Researcher: The target is peptidoglycan-recognition protein from Culicidae: MPTFGRIFVLVISLHAWTVLSQDSNGCPNIIKRAGWSASKSTNVTYQIKPVQYVVIHHTATQSCNEMPVCKEIVKSIQDQHQKNNQWSDIGYNFLIANGGNAYEGIGWHRVGAHTRGYNVKSIGIAFIGDFTKDLPSAKALRAVHKLLQCGVNMGELDKNYQLYGARQISATASPGKALYNELQEWDHYDSSPVL

The starting binder is a nanobody, numbered sequentially like the target: QVQLVESGGGLVQAGGSLRLSCTASGRTSSLSKMAWFRQAPGKEREFLATVRVSSGNTYYMDSVKGRFTISRDKGKNTVYLQMDSLKPEDTAVYYCTALEKKPPYEMYWGQGTQVTVSS

Backbone model:
């Protein structure tokens, strides 16, 4: 049955294959540290894989859609954490913007400073904005689900990871009431963190 | 408090094998995982493999899957890293680490053991 292959191959050659830039693990678009002009960490602690927990925060800053504005907000958060809190780096592992981009904070491989008592065993993800009254955008919600799934696909997250809002663990309003109500519908949400 | 002591590092030729050991002492009943990392000169410390203490379940990074095997001796609180088909790029200081069961999930590190793979 090779006769169709000769003719079909010739037709395909005329239409040229388009090489699509695609993330093989299904990740959202992630702006790496260099992309938002991150300062270097002053100290590094490393993450044991796979990570068992995810903790969702909000930044309680203004939200953003467009990349230039979002980069400035992420950089400002890093500056605050390093200068005002005297932490080694931005405390979040990742940040999610309403425009649908993710921003690499301290990343998958390093221990963050986002949730006292949970940093060593969790990935901290912050939605950029204040989500007390309103949800993040549909784009942001899709982006976080893609990020979580790609974390599992890459072996960064345990396939049975448990997910919390920060307010379940610490005395904080984070990730804001509206977002916290949304989290409770997520498959990996767990109502009973070990404290 | 938990103390970790690595042993078994040394010089080996490419294609050879080496077995690292890490013995935990102290309050070892509080541990949930033990793991191996490495750090090559000028590079960041890199996670390699972990074993869950309770189940014996293992996980490997793709870069070492099939060549390295993590295992554990329950009776001696010892974890091993069997390294086969060694390459010069495996040259590094190898670190053992352990993780507590409960918050704040204290992490312990060994002193490291040097592995050198010559061509």
């Amino acid at each position: 049955m090779p006769t169709f292959g000769r003719i079909f191959v010739l037709v395909i050659s005329l239409h040229a294959w388009t090489v699509l830039s695609q993330d093989s693990n299904g990740c959202p678009n992630i702006i790496k540290r260099a992309g938002w002009s991150a300062s270097k960490s002053t100290n590094v602690t490393y993450q044991i894989k796979p990570v068992q927990y995810v903790v969702i925060h909000h930044t309680a800053t203004q939200s953003c859609n467009e990349m230039p504005v979002c980069k400035e907000i992420v950089k400002s958060i890093q500056d605050q954490h390093q200068k005002n809190n005297q932490w080694s780096d931005i405390g979040y592992n990742f940040l999610i913007a309403n425009g649908g981009n993710a921003y690499e904070g301290i990343g998958w491989h390093r221990v963050g400073a986002h949730t006292r008592g949970y940093n060593v065993k969790s990935i901290g993800i912050a939605f950029i904005g204040d989500f007390t009254k309103d949800l993040p955008s549909a784009k942001a919600l899709r982006a976080v689900h893609k990020l979580l799934q790609c974390g599992v696909n890459m072996g960064e997250l345990d396939k049975n990871y448990q997910l919390y809002g920060a307010r379940q663990i610490s005395a904080t309003a984070s990730p804001g009431k509206a977002l916290y109500n949304e989290l409770q519908e997520w498959d990996h949400y767990d109502s009973s963190p070990v404290l | 408090q938990v103390q970790l002591v690595e042993s078994g590092g040394g010089l080996v030729q490419a294609g050879g094998s080496l077995r690292l050991s890490c013995t935990a002492s102290g309050r070892t009943s509080s541990l949930s995982k033990m793991a191996w990392f490495r750090q090559a000169p000028g590079k960041e410390r890199e996670f390699l493999a972990t074993v869950r203490v309770s189940s014996g379940n293992t996980y490997y990074m793709d870069s070492v899957k099939g060549r390295f095997t993590i295992s554990r001796d329950k009776g001696k609180n010892t974890v091993y890293l069997q390294m086969d088909s060694l390459k010069p790029e495996d040259t590094a200081v190898y670190y053992c680490t352990a993780l507590e069961k409960k918050p704040p999930y204290e992490m312990y590190w060994g002193q490291g053991t040097q592995v050198t793979v010559s061509s």

Modeller: None of these binders has been made or tested, and all structures and outcomes are computed predictions.

Researcher: Do the binder edits T to N at position 50 and Y to W at position 105 reduce binding?

Modeller: Yes, predicted binding drops sharply. The binder's T50, in CDR2, only grazes the target's I48, K49 and P50, while its Y105, in CDR3, nestles against the target's Y53, Y118, V120 and K121. The variant has no reliable pose. Tryptophan may be too bulky there, but either edit could be responsible. The starting design remains the baseline.

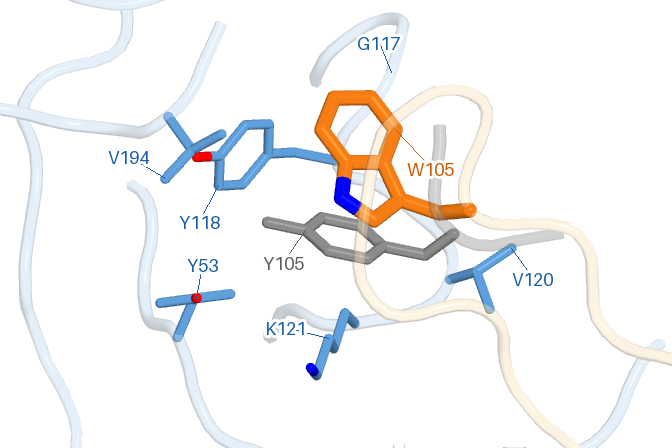
Y to W at position 105, overlaid on the baseline pose near target Y53, Y118, V120 and K121, with the old side chain gray, the new one orange and target residues blue. Only one of the repeated predictions is pictured each time, with dashes for its possible hydrogen bonds; the description keeps to bonds found in a majority of the models.

Researcher: After L to F at position 99, does the binder attach better?

Modeller: No, it is predicted to attach far less well. The binder's L99, in CDR3, rests against the target's I48 and K121. Phenylalanine is also hydrophobic, yet yields no dependable pose, suggesting that a broad, rigid ring does not fit.

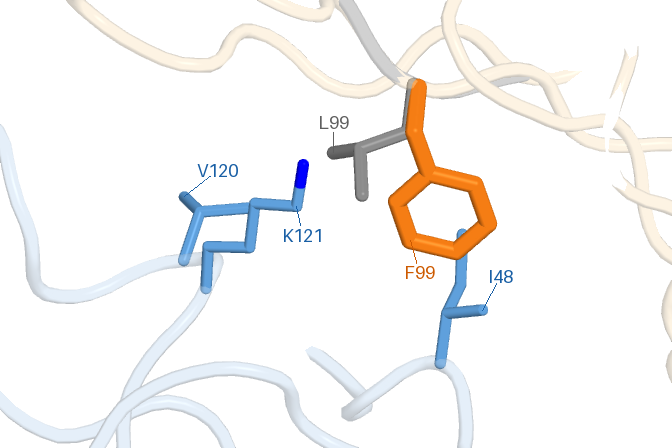
L to F at position 99, overlaid on the baseline pose beside target I48, V120 and K121.

Researcher: Does L to D at position 99 disrupt association?

Modeller: Yes, the predicted disruption is severe, again with no trustworthy pose. Aspartate might in principle pair with the target's K121, but it would put a charge beside the target's greasy I48. Together, these variants suggest that the position needs both leucine's shape and its nonpolar character.

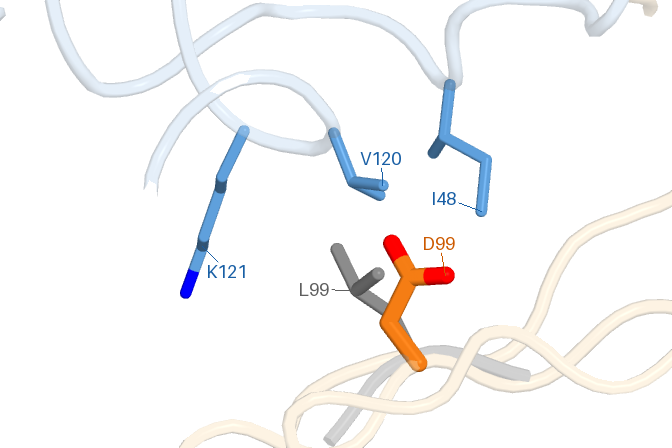
L to D at position 99, overlaid on the baseline pose beside target I48, V120 and K121.

Researcher: Do R to K at position 52 and Y to F at position 105 improve or spoil binding?

Modeller: They improve predicted binding, and this variant becomes the baseline. In the binder's CDR2, R52 forms a salt bridge with the target's D158, which K52 hardly reaches. The binder's F105 keeps the tyrosine's neighbours, so the hydroxyl seems dispensable. The contacts do not explain the gain, and neither edit can be credited alone.

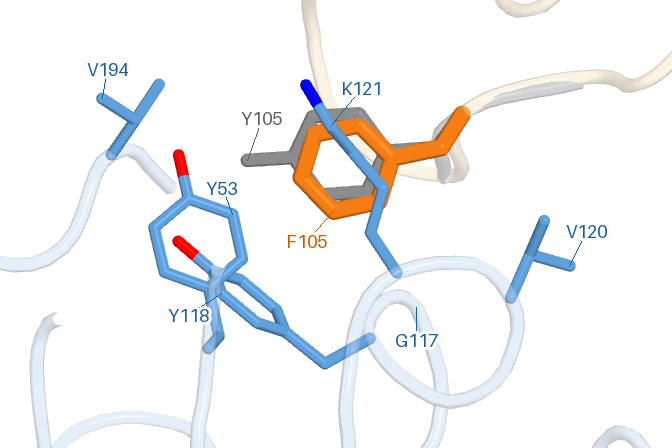
Y to F at position 105, among target Y53, Y118, V120 and K121.

Researcher: Do K to N at position 33 and T to I at position 50 reduce binding?

Modeller: Yes, a large loss is predicted, and the pose becomes uncertain. The binder's K33, in CDR1, hydrogen-bonds to the backbone of the target's P50. Asparagine may be too short for that, or isoleucine may crowd the target's I48 to P50 stretch.

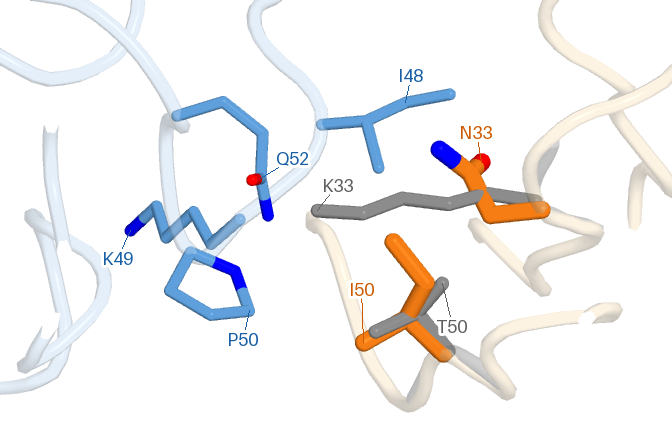
T to I at position 50 and K to N at position 33, overlaid on the baseline pose near target I48, K49, P50 and Q52.

Researcher: After P to K at position 103 and P to N at position 104, does the binder attach better?

Modeller: No, modelled attachment is much weaker. In the binder's CDR3, P103 lies against the target's Y118 and V194, and P104 against its G117. The replacements merely brush the target's G117 and R116, respectively. Although the binder's F105 and W109 pick up contacts, its L99 loses the target's I48 and K121, and F105 loses the target's Y53. Polar, flexible residues probably cost the loop both nonpolar contact and shape.

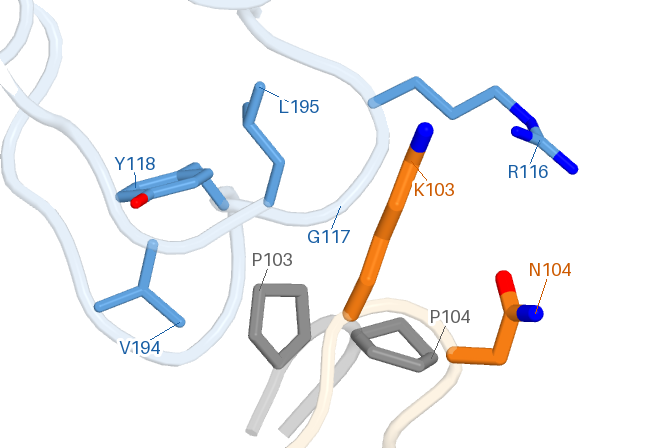
P to K at position 103 and P to N at position 104, near target R116, G117, Y118 and V194.

Researcher: Does E to P at position 100 disrupt association?

Modeller: Yes, association is predicted to suffer badly, and the binder sits differently. Neither residue at this CDR3 position holds a steady target contact, so the cause may be indirect. Proline restricts the backbone and removes its amide hydrogen, which could reshape the loop.

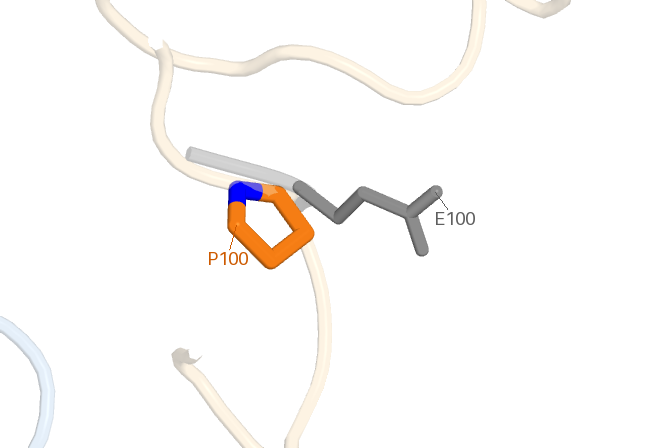
E to P at position 100, with the old binder overlaid on the new pose and no target residue close enough to draw.

Researcher: Do T to D at position 50 and Y to R at position 59 improve or spoil binding?

Modeller: They spoil predicted binding badly, leaving no credible pose. The binder's Y59, in CDR2, lies across the target's K49, P50 and G155. Arginine gives up that ring and may bring like charge near the target's K49, while aspartate could be costly to bury. Their effects cannot be separated.

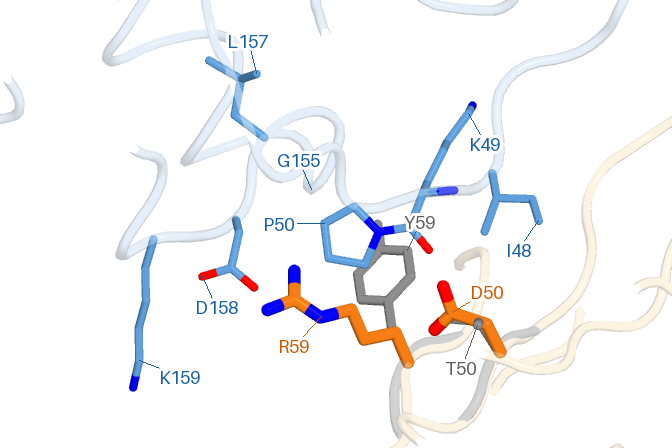
Y to R at position 59 and T to D at position 50, overlaid on the baseline pose near target I48, K49, P50 and G155.

Researcher: Does P to L at position 103 reduce binding?

Modeller: Yes, it reduces predicted binding. Leucine keeps the target's Y118 and reaches its G117 and L195, but leaves V194. The binder's P104 also loses the target's G117, and its M107 loses the target's V120. Being hydrophobic is apparently not enough if the rest of the loop is unsettled.

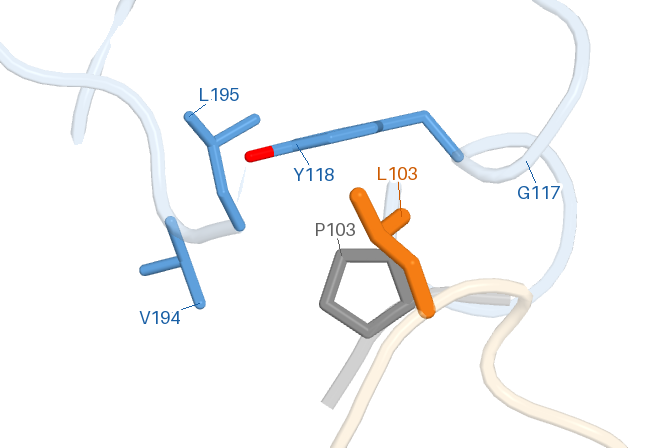
P to L at position 103, beside target G117, Y118, V194 and L195.

Researcher: After K to H at position 33, does the binder attach better?

Modeller: Yes, it is predicted to attach better, and the edit joins the baseline. Histidine gives up the hydrogen bond to the target's P50 backbone and only skims its Q52 and K121. However, the binder's neighbouring S32 gains a hydrogen bond to that K121. A compact, mostly neutral ring may let CDR1 approach this positive residue more easily than lysine does.

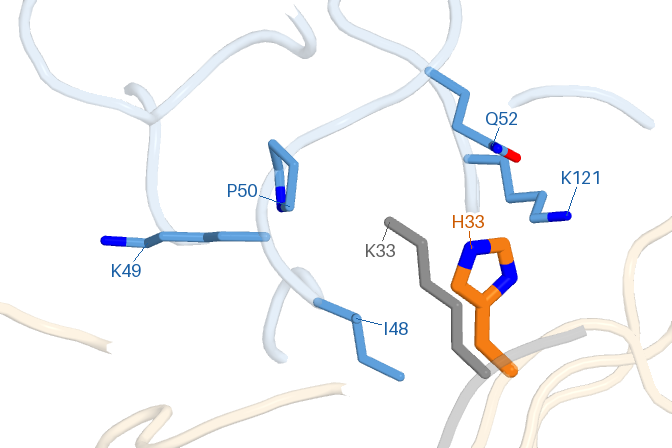
K to H at position 33, near target P50, Q52 and K121.

Researcher: Does P to G at position 104 disrupt association?

Modeller: Yes, modelled association is greatly weakened. Proline's ring leans on the target's G117, whereas glycine forms a backbone-to-backbone hydrogen bond with it. That bond presumably cannot repay the lost ring contact and loop stiffness.

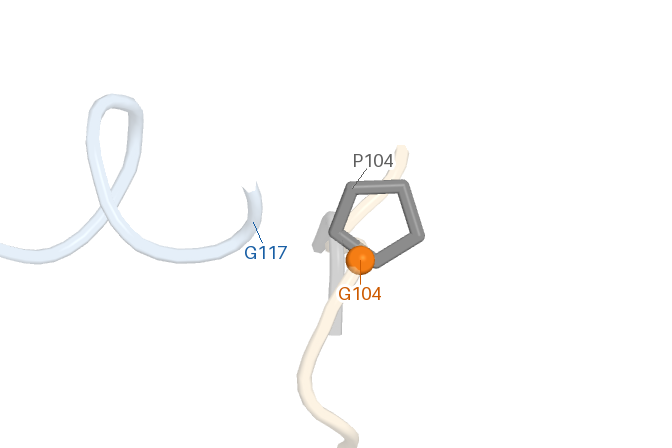
P to G at position 104, beside target G117.

Researcher: Does F to L at position 105 improve or spoil binding?

Modeller: It spoils it, by a wide predicted margin. Leucine keeps the target's Y118, V120 and K121 and adds G117, but misses Y53. Despite some new contacts elsewhere, the binder's S32 loses its hydrogen bond, and its Y59 and L99 lose the target's G155 and I48, respectively. An aromatic ring seems necessary to span this patch.

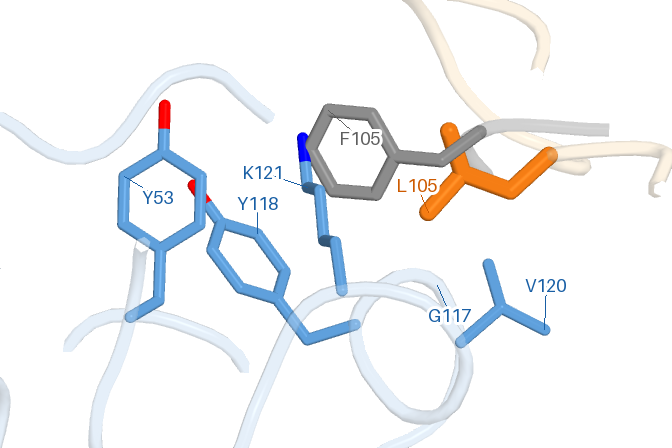
F to L at position 105, among target Y53, G117, Y118, V120 and K121.

Researcher: Do T to M at position 50 and T to E at position 97 reduce binding?

Modeller: Yes, computed binding falls steeply, and no convincing pose emerges. The binder's T97, at the base of CDR3, touches the target's I48, and its T50 is close by. Glutamate's charge or methionine's length could upset that nonpolar contact. Every replacement of T50 has had a partner edit, so its own role stays unclear.

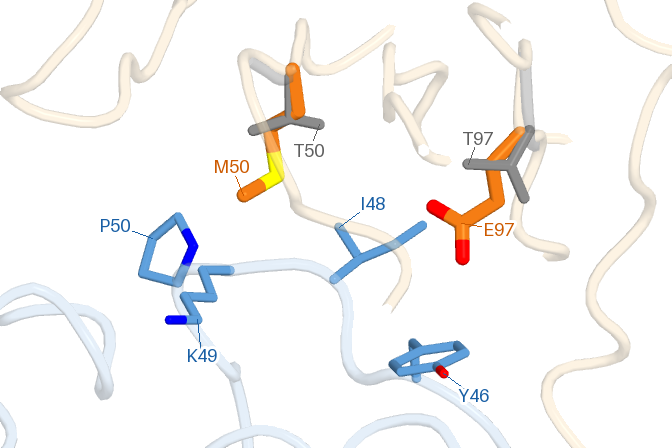
T to M at position 50 and T to E at position 97, overlaid on the baseline pose near target Y46, I48, K49 and P50.

Researcher: After S to R at position 32, does the binder attach better?

Modeller: No, predicted attachment is far poorer. Serine hydrogen-bonds to the target's K121, whereas arginine forms a salt bridge with the target's E72 in a different pose. A long, positive side chain probably suits the lysine's vicinity poorly, and the new bridge does not compensate.

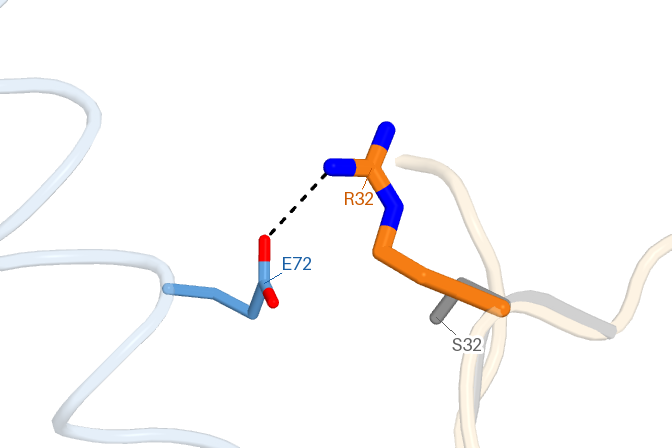
S to R at position 32, with the old binder overlaid on the new pose beside target E72.

Researcher: Do K to R at position 101 and F to Y at position 105 disrupt association?

Modeller: Yes, association is predicted to weaken. The binder's K101, in CDR3, grazes the target's K121, while arginine finds no steady partner. Tyrosine keeps phenylalanine's contacts, but the bond from the binder's S32 to the target's K121 disappears. This fits a preference for phenylalanine without isolating it.

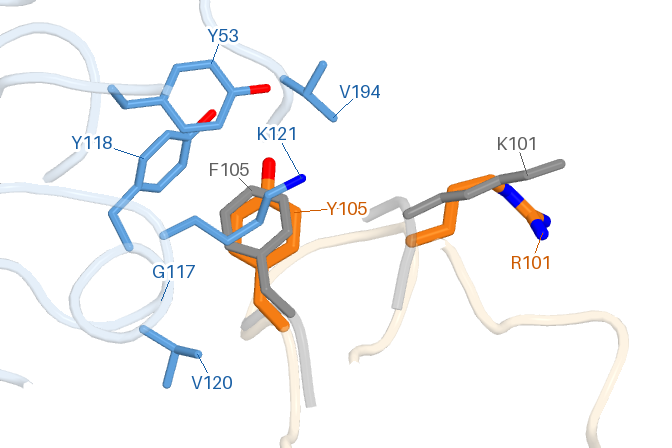
F to Y at position 105 and K to R at position 101, near target Y53, Y118, V120 and K121.

Researcher: Do S to G at position 32 and K to R at position 52 improve or spoil binding?

Modeller: They are expected to spoil it considerably, and the pose cannot be trusted. Glycine removes the hydroxyl available to the target's K121. The binder's K52 has no steady contact by now, and arginine is compatible with a pose in the starting design. That makes glycine the likelier cause, though unconfirmed.

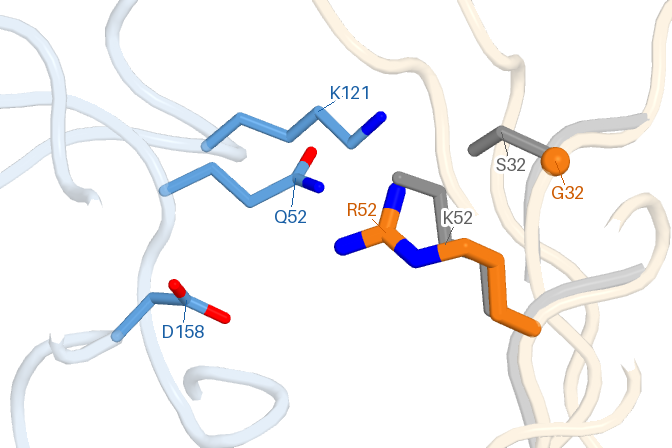
K to R at position 52 and S to G at position 32, overlaid on the baseline pose near target Q52, K121 and D158.

Researcher: Do P to I at position 103 and M to Q at position 107 reduce binding?

Modeller: No, predicted binding rises greatly, making this the baseline. Isoleucine covers the target's Y118, V194 and L195, as proline does just before the edit. Further along CDR3, glutamine trades methionine's contact with the target's I48 for contact with its V120 and a hydrogen bond to its Y46 backbone.

The binder's E100 and F105 gain backbone hydrogen bonds with the target's K121 and G117, respectively. The target's V120 now meets the binder's L99 instead of F105, and the binder's P104 leaves the target's G117. The loop seems better anchored, though neither edit is isolated.

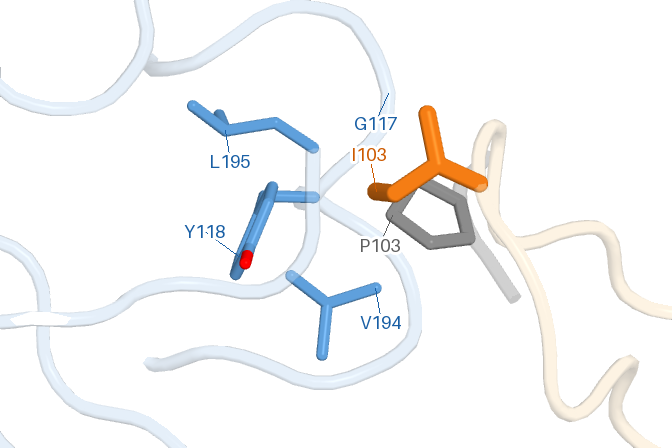
P to I at position 103, beside target G117, Y118, V194 and L195.

Researcher: After H to W at position 33, does the binder attach better?

Modeller: No, it is predicted to attach much less well. Tryptophan presses against the target's Q52, where histidine only skims Q52 and K121. The added contact does not explain the loss, though the larger ring may crowd CDR1.

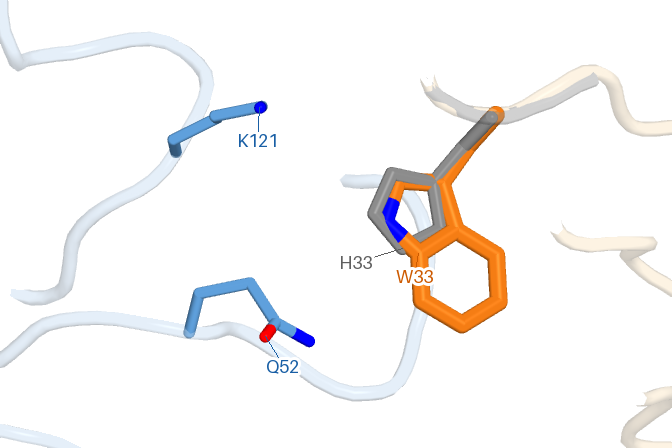
H to W at position 33, near target Q52 and K121.

Researcher: Which design is best overall?

Modeller: The one carrying K to H at position 33, R to K at position 52, P to I at position 103, Y to F at position 105 and M to Q at position 107. It has a confidently modelled interface and far better predicted binding than the start: QVQLVESGGGLVQAGGSLRLSCTASGRTSSLSHMAWFRQAPGKEREFLATVKVSSGNTYYMDSVKGRFTISRDKGKNTVYLQMDSLKPEDTAVYYCTALEKKIPFEQYWGQGTQVTVSS

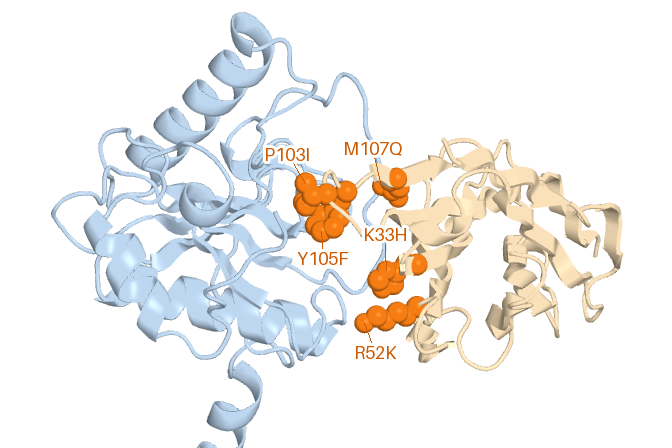
The final complex, with the target pale blue, the binder pale orange and side chains that differ from the start as orange spheres.

Researcher: What does this target want from a binder?

Modeller: The predictions favor close nonpolar cover of two target regions. Along the target's Y46 to P50 loop, the binder contributes A35, F37, R45, F47, Y59, T97, L99 and W109, while its E44 forms a salt bridge with the target's R110. Around the target's Y53, Y118, V194 and L195, the favored binder residues are phenylalanine at 105 and isoleucine at 103, the latter seen only with glutamine at 107.

Polar anchors complete the modelled fit: the binder's S32 and E100 backbone reach the target's K121, its Q107 reaches the target's Y46 backbone, and its F105 backbone meets the target's G117.

On the binder, the predictions favor keeping leucine at 99, proline at 104 and compact residues at 32 and 33. They discourage phenylalanine or aspartate at 99, proline at 100, and leucine at 103 or 105. An added salt bridge or hydrogen bond appears to be a poor trade when it costs the pose or the shape of CDR3.